# Mutating a nanobody against Drosophila TTLL3B

The target is tubulin glycylase 3B (TTLL3B) from Drosophila melanogaster.

Target sequence: LEERMAFIEDYQQTQARSLLLYVREHQPAELISENGTIFSTTLDFALGKVKKMVRHAEHYSLDDARIKPPTPAEIVENQTFMVQSTDVLKSNAKFKVSEKVMAEYARLAGLYLDQIESLRPDYRWDGSRNLWILKPGYQSRGIGIVIRSSLDDILQWTSNNQNKKYIVQKYIERPLLIYRTKFDIRQYMLLTITDTKVSIWTYRDCYLRFSSQEFTMDDLRESIHLTNNSVQKRYKNKTNRDSRLPKNNMWSLDQFKNYLRIMGAPDGSWSKTYNGFKQNLVAVVMASLDETELLQNAFELYGCDFMLDEHYNPILIEINSTPDLSPSTEITARICPMVLKDCIRVVVDLPKNPTAAT

Starting nanobody, numbered sequentially along the chain: EVQLVESGGGLVQAGGSLRLFCAASGFTFDSYAMAWLRQAPGKRREWVAYITRSGSTEYADSVKDRFTISRDNAKNTVSLQMNSLKPEDTAIYFCAADTGWEVVYGESPSDYNYWGQGTQVTVSS

Structure prediction before any mutation:
């Protein structure tokens, strides 16, 4: 019950941010009509929601952070907001206000979004569609993953599958695209545990995986949106796909570095991206250690999936504890065996003499 | 026994060139990435250049465009061509071998399995 209520609040907060983003990204004249059906109170509600989010993020007071059931009046207000905002975002419904009033709302939307995005930089990636990805807790390789936008559909889906645990995550609507196509980066991570001391390792080589079709938010098919190899291997590349993309849907790191050079990315862009991988992975592992029993002389190999934003900042998507290391392309045929061989060297050879020849 | 042996160091005037060599033995050379590092008197050892198993290269900003790392897997050697040398390049230069894994938290900051004894490079003004 508390998890369900917490998700509903997150969904409503995301809807408020989505509406403000929509308003910021359009000219005021595009948003209004004399025959408009959307009330200015919908904008007032969204602004108020985001203002509360800013105060919460700045203060982080546990006394005021308790989740309370909404009052009957709040339920009606939330429902009215959800209906009106959905009409704007999905049906292009117009506001019945003057252009001057709409311009002031656009200014306030920008102000509040800048405030919350400075406190939560990840919100810049959310977009305006309020999409969520549902992942089975025990599944991997893309099995059982669905993307949904409707709150009712999400709640019904989880109720119909209540014997299974699901992870519900906000879908990243604004990933960096290469030649209009979605990709991720597979980064390997190794944890080693000796004498209750943990070491975190990242592999210096990685590879990119592309979807088989051009990216669009107008179609939520898995062939467009799930870059997992197990998903994409079931699909053929569309004939209108950019010819500069690899036919086997993979790039080596060297190919990606060459792309960055061609696109005029600043010197050191890859180094900054890779440092971001390290920082993200260290943070996640360290946050998890308080709840993990340490096993003497153990190691774990993980496959970590990242997307990038338009500034090449990494977005950690997933850490897989059972990564597929099967050679599926010339790139994985080279990298995956080396990851395993090098893992043995780290686990077996280095403990005897980690800083000198043995 | 694993051995990395550096050679080619010496005294050179500023603006000059040197080529360092590292001969590897006692392990499967083409299974390791290779690196050059250097240590000036009283300073910490610093990375200079890195070459992957497949031949991809990377350089520290201080030597980029002046130094070139290369490898010959048939001869089990790695070399460092150093051009436009500056007095600041004066250091003991070490050859090192590496797996593909980099420690980013925990154990010693040394990322390299094996090290050579070093060769002195002195650049006079």
């Amino acid at each position: 019950l508390e998890e369900r209520m917490a998700f509903i609040e997150d969904y409503q907060q995301t809807q408020a941010r989505s509406l403000l983003l929509y308003v910021r990204e359009h000219q005021p004249a595009e948003l209004i009509s004399e025959n408009g059906t959307i009330f200015s109170t919908t904008l007032d509600f969204a602004l108020g929601k985001v203002k509360k989010m800013v105060r919460h993020a700045e203060h982080y007071s546990l006394d005021d952070a308790r989740i309370k059931p909404p009052t009957p009046a709040e339920i009606v207000e939330n429902q009215t907001f959800m209906v009106q905002s959905t009409d704007v975002l999905k049906s292009n419904a117009k506001f019945k206000v003057s252009e001057k009033v709409m311009a002031e709302y656009a200014r306030l939307a920008g102000l509040y979004l800048d405030q919350i995005e400075s406190l939560r930089p990840d919100y810049r990636w959310d977009g305006s569609r309020n999409l969520w990805i549902l992942k089975p807790g025990y599944q991997s390789r893309g099995i059982g993953i669905v993307i949904r936008s409707s709150l009712d559909d999400i709640l019904q889906w989880t109720s119909n599958n209540q014997n299974k645990k699901y992870i519900v995550q906000k879908y990243i609507e604004r990933p960096l695209l290469i030649y209009r196509t979605k990709f991720d980066i597979r980064q390997y991570m190794l944890l080693t545990i000796t004498d209750t001391k943990v070491s975190i390792w990242t592999y210096r080589d990685c590879y990119l995986r592309f979807s088989s079709q051009e990216f669009t938010m107008d179609d939520l098919r898995e062939s467009i949106h799930l870059t997992n190899n197990s998903v994409q291997k079931r699909y053929k590349n569309k004939t209108n796909r950019d010819s500069r993309l690899p036919k086997n849907n993979m790039w080596s790191l060297d190919q990606f570095k060459n792309y960055l050079r061609i696109m005029g990315a600043p010197d050191g862009s890859w180094s900054k991206t890779y440092n971001g991988f390290k920082q993200n992975l260290v943070a996640v592992v360290m946050a998890s250690l308080d709840e993990t029993e340490l096993l003497q002389n153990a190691f774990e190999l993980y496959g970590c999936d990242f997307m990038l934003d338009e500034h090449y900042n990494p977005i950690l998507i997933e850490i897989n504890s059972t990564p597929d290391l099967s050679p599926s392309t010339e790139i994985t045929a080279r990298i995956c065996p080396m990851v395993l061989k090098d893992c043995i060297r780290v686990v077996v050879d280095l403990p005897k003499n980690p800083t000198a020849a043995t | 026994e694993v051995q990395l042996v550096e050679s080619g160091g010496g005294l050179v005037q500023a603006g000059g060139s040197l080529r360092l060599f590292c001969a590897a033995s006692g392990f499967t050379f083409d299974s390791y990435a290779m690196a050059w590092l250097r240590q000036a008197p009283g300073k910490r050892r610093e990375w200079v250049a890195y070459i992957t198993r497949s031949g991809s290269t990377e350089y520290a900003d201080s030597v980029k465009d002046r130094f070139t790392i290369s490898r010959d897997n048939a001869k089990n050697t790695v070399s460092l061509q150093m051009n436009s040398l500056k007095p600041e390049d004066t250091a003991i230069y070490f050859c090192a071998a590496d797996t593909g894994w980099e420690v980013v938290y925990g154990e010693s900051p040394s990322d390299y399995n094996y090290w050579g004894q070093g060769t002195q490079v002195t650049v006079s003004s």

Every structure here, and every gain, loss or lack of change, is computed rather than measured.

Step 1. Mutating the nanobody's Glu58 to Asp in CDR2 and Thr99 to Val in CDR3 leaves predicted binding essentially unchanged. Glu58 only grazes target Lys257 and Ser271, whereas Asp58 forms a salt bridge with the lysine. Val99, however, loses the threonine's packing against target Asp342 and Arg345, so the effects may cancel. The starting design remains the current lead.

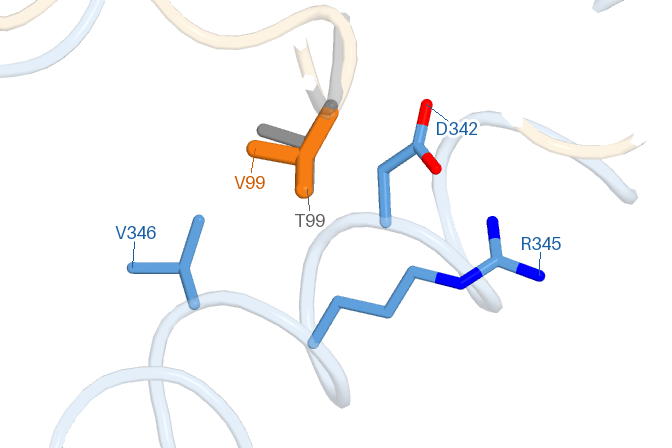
Thr99 to Val beside target Asp342, Arg345 and Val346, with the old side chain gray, the new one orange and target residues blue. The close-ups each come from a single predicted structure, whose polar contacts are dashed; only those that persist from model to model count as bonds in the text.

Step 2. Ser56 to Tyr and Glu58 to Asp, both in CDR2, come out level with the current lead. The tyrosine trades serine's hydrogen bond to target Asp254 for one to Lys257 and lies against both residues, while Asp58 hardly reaches the lysine. The trade appears even, and neither mutation is kept.

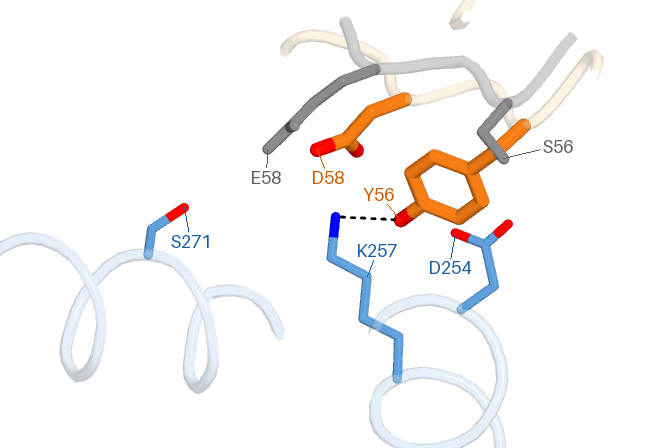
Ser56 to Tyr and Glu58 to Asp, with target Asp254, Lys257 and Ser271.

Step 3. Ser56 to Lys, with Asp98 to Trp and Asn113 to Leu in CDR3, makes no appreciable difference to the prediction. Lys56 pairs with target Asp254, and Leu113 settles against target Asp349 and Leu350. Trp98 rests on target Arg204 but gives up the aspartate's salt bridge to it, which may offset those gains. The current lead stands.

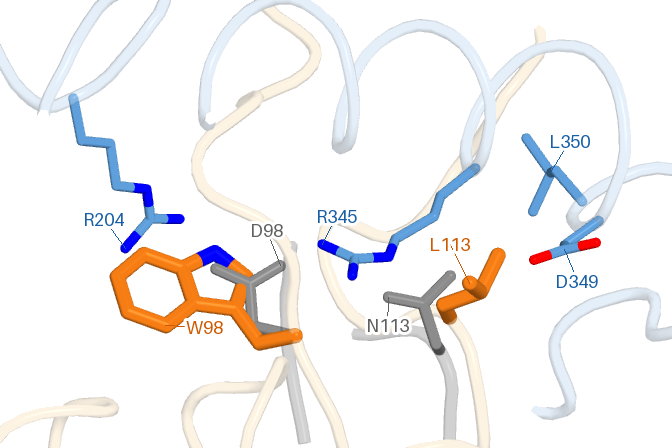
Asn113 to Leu and Asp98 to Trp, with target Arg204, Arg345, Asp349 and Leu350.

Step 4. With Ala33 to Thr in CDR1 and Glu58 to Asp, predicted binding is about the same. Ala33 has no stable contact, Thr33 merely brushes target Arg204, and Asp58 finds no lasting partner. Nearby, the nanobody's Ser31 and Tyr50 lose contacts with target Arg345 and Arg204, respectively. Nothing is carried forward.

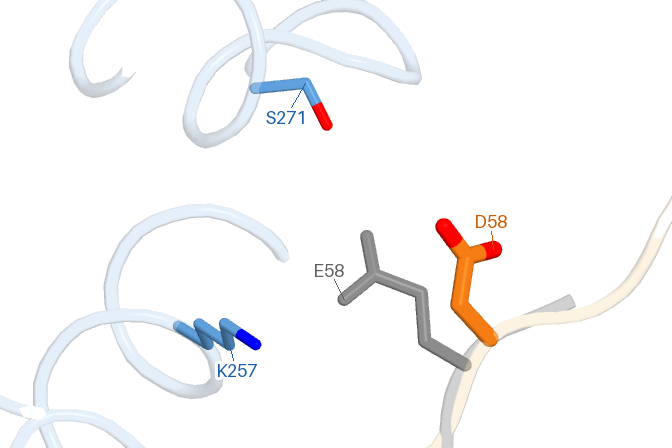
Glu58 to Asp, with target Lys257 and Ser271.

Step 5. Ala33 to Thr, Ser54 to Tyr in CDR2 and Glu58 to Asp together are predicted to stabilize the complex. Ser54 makes no persistent contact, but Tyr54 reaches target Arg334, whose long side chain offers a good surface for an aromatic ring. Thr33 and Asp58 make little or no contact. Only the tyrosine distinguishes this design from step 4, so it earns the credit in this background. All three mutations enter the current lead.

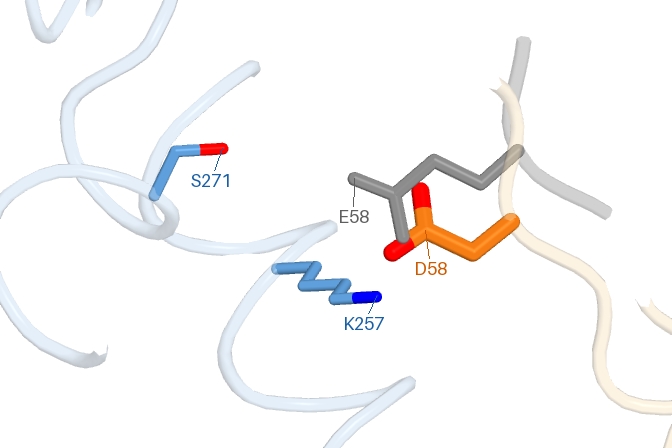
Glu58 to Asp, shown beside target Lys257 and Ser271.

Step 6. Tyr54 to Ser, with Val103 to Leu in CDR3, is predicted to bind worse. The small serine only skims target Asp205, Asp254 and Arg334, while leucine lies on target Trp201 just as valine does. Given step 5, losing the ring against Arg334 is the likelier cause. The current lead is retained.

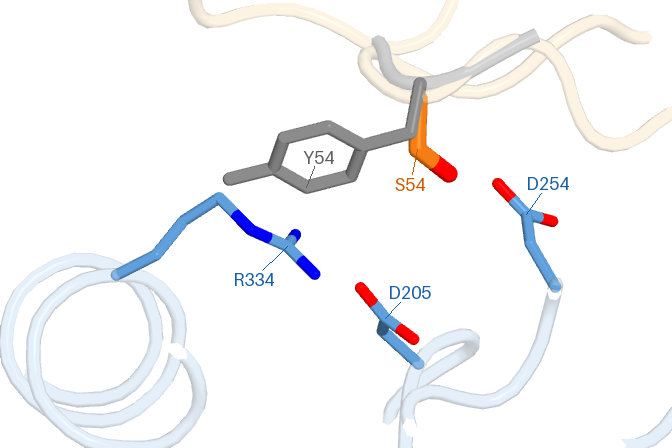
Tyr54 to Ser near target Asp205, Asp254 and Arg334, with the old binder overlaid on the new pose.

Step 7. Thr33 to Ala on its own leaves predicted binding unchanged. Neither side chain holds a contact with the target, which suggests that the threonine is a passenger in step 5. The current lead keeps Thr33.

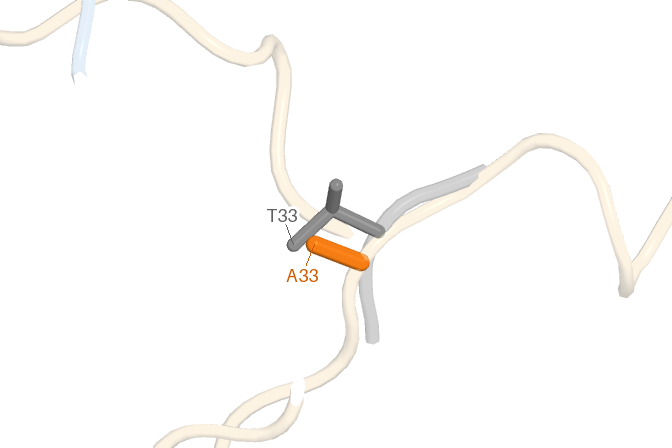
Thr33 to Ala, with no target residue close enough to draw.

Step 8. Val103 to Leu and Tyr114 to His, both in CDR3, come out slightly ahead in the prediction. Leu103 keeps valine's contact with target Trp201, His114 loses tyrosine's faint touch on target Asn353, and the salt bridge from nanobody Asp111 to target Arg204 disappears. These contacts do not explain the gain, and neither mutation can be credited alone. Both join the current lead.

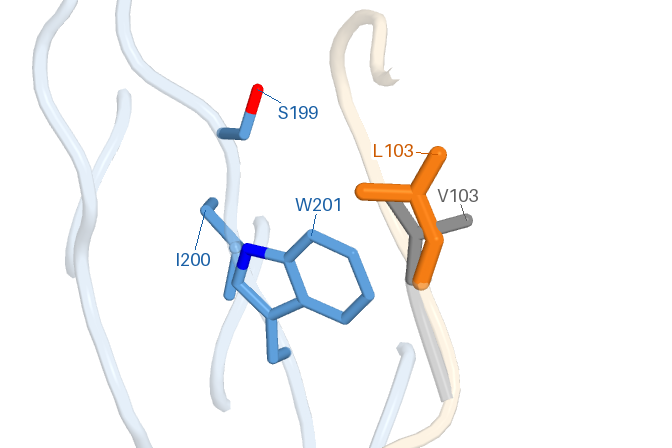
Val103 to Leu, with target Ser199, Ile200 and Trp201.

Step 9. Trp101 to Tyr, Glu102 to Tyr and His114 to Ile, all in CDR3, are predicted to destabilize the complex severely. In the current lead, Trp101 fills a largely hydrophobic pocket between target strands and a helix, lined by residues including Tyr188, Leu190, Tyr203, Leu301, Val339 and Val346. Glu102 forms salt bridges with target Arg204 and Lys278, while His114 has no settled partner. The mutant cannot be placed reliably, so its contacts are unknown. A poorly filled pocket and a lost charge are both plausible causes, and the mutations are dropped.

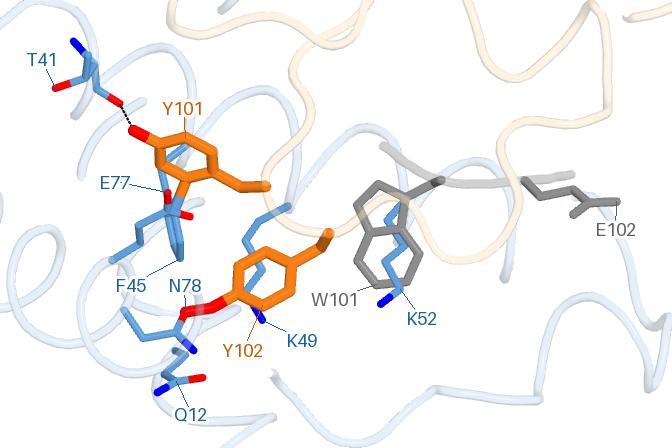
Trp101 to Tyr and Glu102 to Tyr, with the old binder overlaid on the new pose and target residues including Phe45, Lys49 and Lys52.

Step 10. Thr33 to His is neutral in the prediction. Unlike threonine, histidine reaches the target, touching Met338 and hydrogen bonding to Asp342. The nanobody's Arg53 meanwhile loses its packing against Met338, so the histidine may largely be taking over surface that is already covered. Thr33 stays.

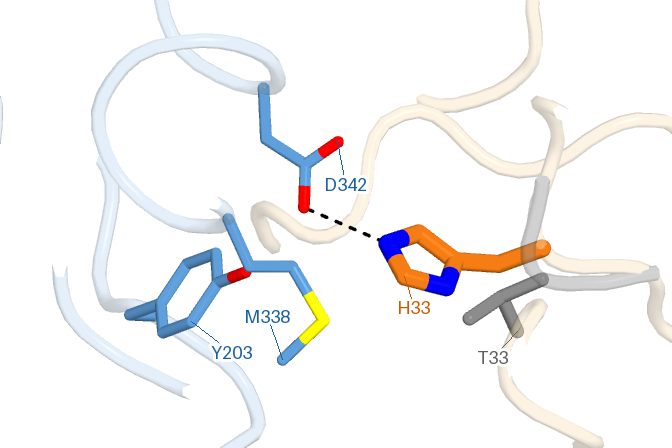
Thr33 to His, with target Tyr203, Met338 and Asp342.

Step 11. With Thr52 to Asn in CDR2, predicted binding is slightly improved. Threonine has no consistent contact, whereas asparagine just reaches target Asp205 and Met338, and nanobody Asp111 regains its salt bridge to target Arg204. With so light a contact, the benefit may be indirect. Asn52 becomes part of the current lead.

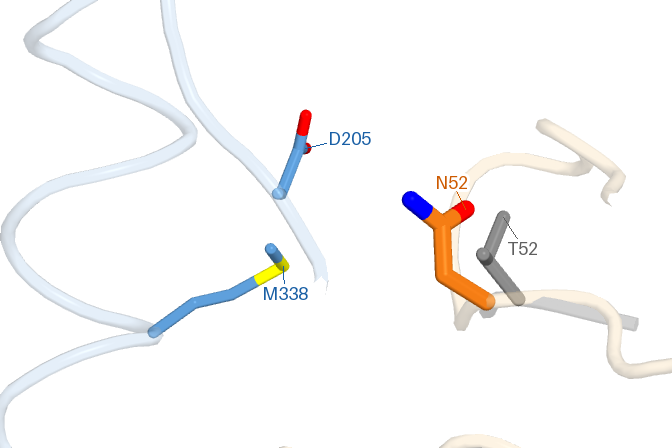
Thr52 to Asn, with target Asp205 and Met338.

Step 12. Thr99 to Trp and Leu103 to Trp come out far behind in the prediction. Thr99 now sits against target Val346 and Leu350, while Trp99 spreads over Arg345, Val346 and Asp349. Trp103 stays on target Trp201. Elsewhere, the nanobody's Tyr32, Arg53 and Tyr54 lose their packing against target Arg345, Met338 and Arg334, respectively. The added bulk may lever CDR1 and CDR2 away from this helical surface, though neither tryptophan is tested alone. Both are discarded.

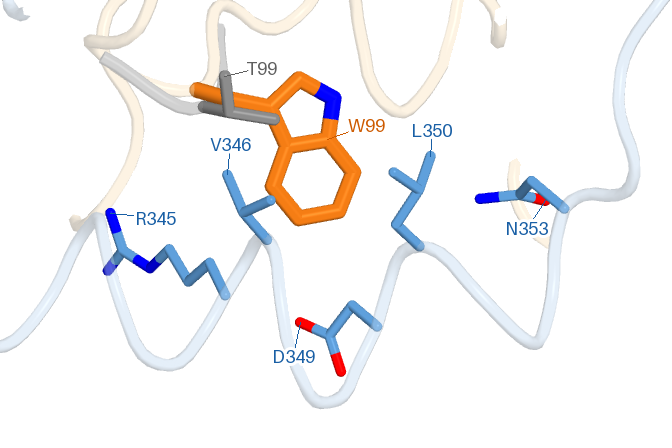
Thr99 to Trp, with target Arg345, Val346, Asp349, Leu350 and Asn353.

Step 13. Asn52 to Arg with Trp101 to Val sharply reduces predicted binding. The model finds no dependable placement for this mutant. Asn52 is peripheral, whereas Trp101 occupies a pocket that valine is probably much too small to fill. That reading agrees with step 9, although the arginine could also contribute. The current lead is unchanged.

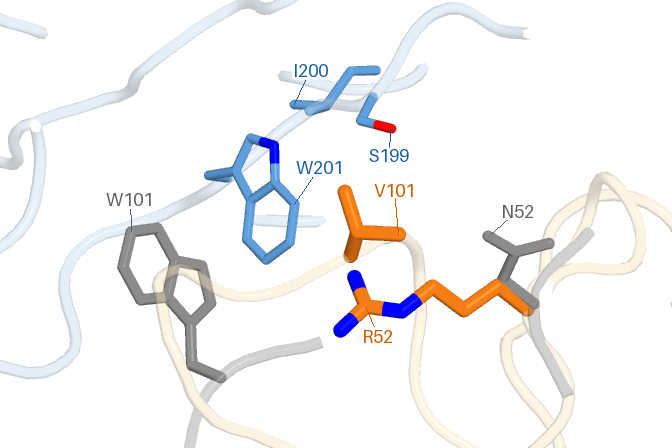
Trp101 to Val and Asn52 to Arg, with target Ser199, Ile200 and Trp201 and the old binder overlaid on the new pose.

Step 14. Reverting Thr33 to Ala, Asn52 to Thr and Leu103 to Val is predicted to destabilize the complex slightly. Position 33 stays clear of the target, position 52 loses its light contacts, and Val103 still meets target Trp201. The nanobody also loses Asp58's salt bridge to target Lys257 and Trp101's backbone hydrogen bond to target Arg204. Steps 7 and 11 point toward position 52 more than 33, but a share for 103 cannot be excluded. The reversions are not kept.

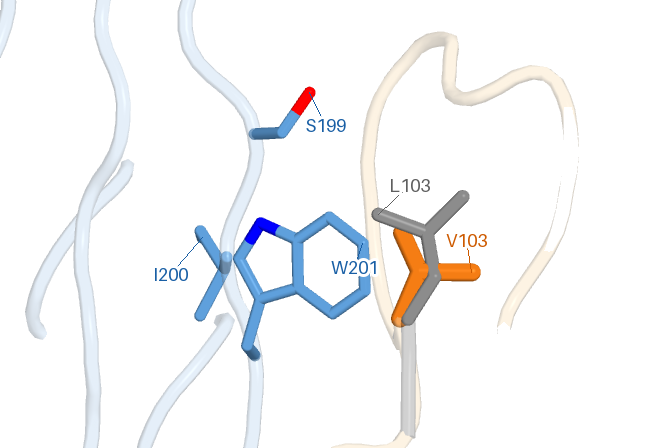
Leu103 to Val, with target Ser199, Ile200 and Trp201.

The best design is the one from step 11, carrying Ala33 to Thr, Thr52 to Asn, Ser54 to Tyr, Glu58 to Asp, Val103 to Leu and Tyr114 to His. It is predicted to bind far better than the start, with moderate confidence in the modelled interface.

Final sequence: EVQLVESGGGLVQAGGSLRLFCAASGFTFDSYTMAWLRQAPGKRREWVAYINRYGSTDYADSVKDRFTISRDNAKNTVSLQMNSLKPEDTAIYFCAADTGWELVYGESPSDYNHWGQGTQVTVSS

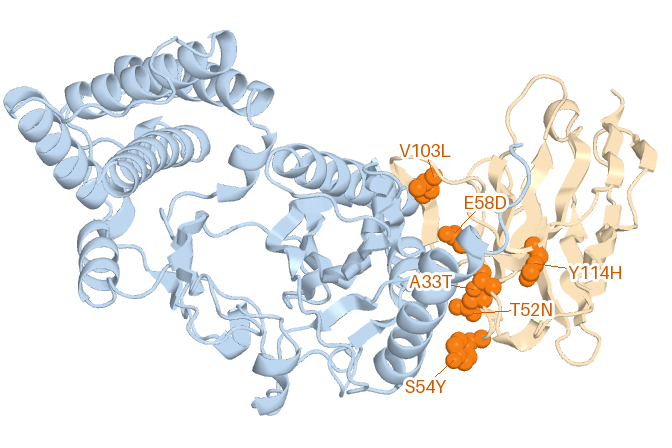
The final complex, with the target pale blue, the nanobody pale orange and side chains that differ from the start as orange spheres.

Against this target, the predictions favor a CDR3 whose backbone hydrogen bonds to target Ile200, Thr202 and Arg204, with Trp101 filling the hydrophobic pocket. They favor keeping acidic side chains at nanobody positions 98, 102 and 111 around target Arg204, and hydrophobic ones at 103 to 105 against target Ile200, Trp201, Val282 and Met286. In CDR2, tyrosine at 54 against target Arg334 gives the clearest gain, asparagine at 52 adds a little, and Arg53 pairs with target Asp342. The mutations tried at nanobody positions 33, 56 and 58 bring no evident benefit, even when they add contacts. The changes to avoid, each seen only in combination, are shrinking Trp101, removing the charge at 102, and putting tryptophans at both 99 and 103.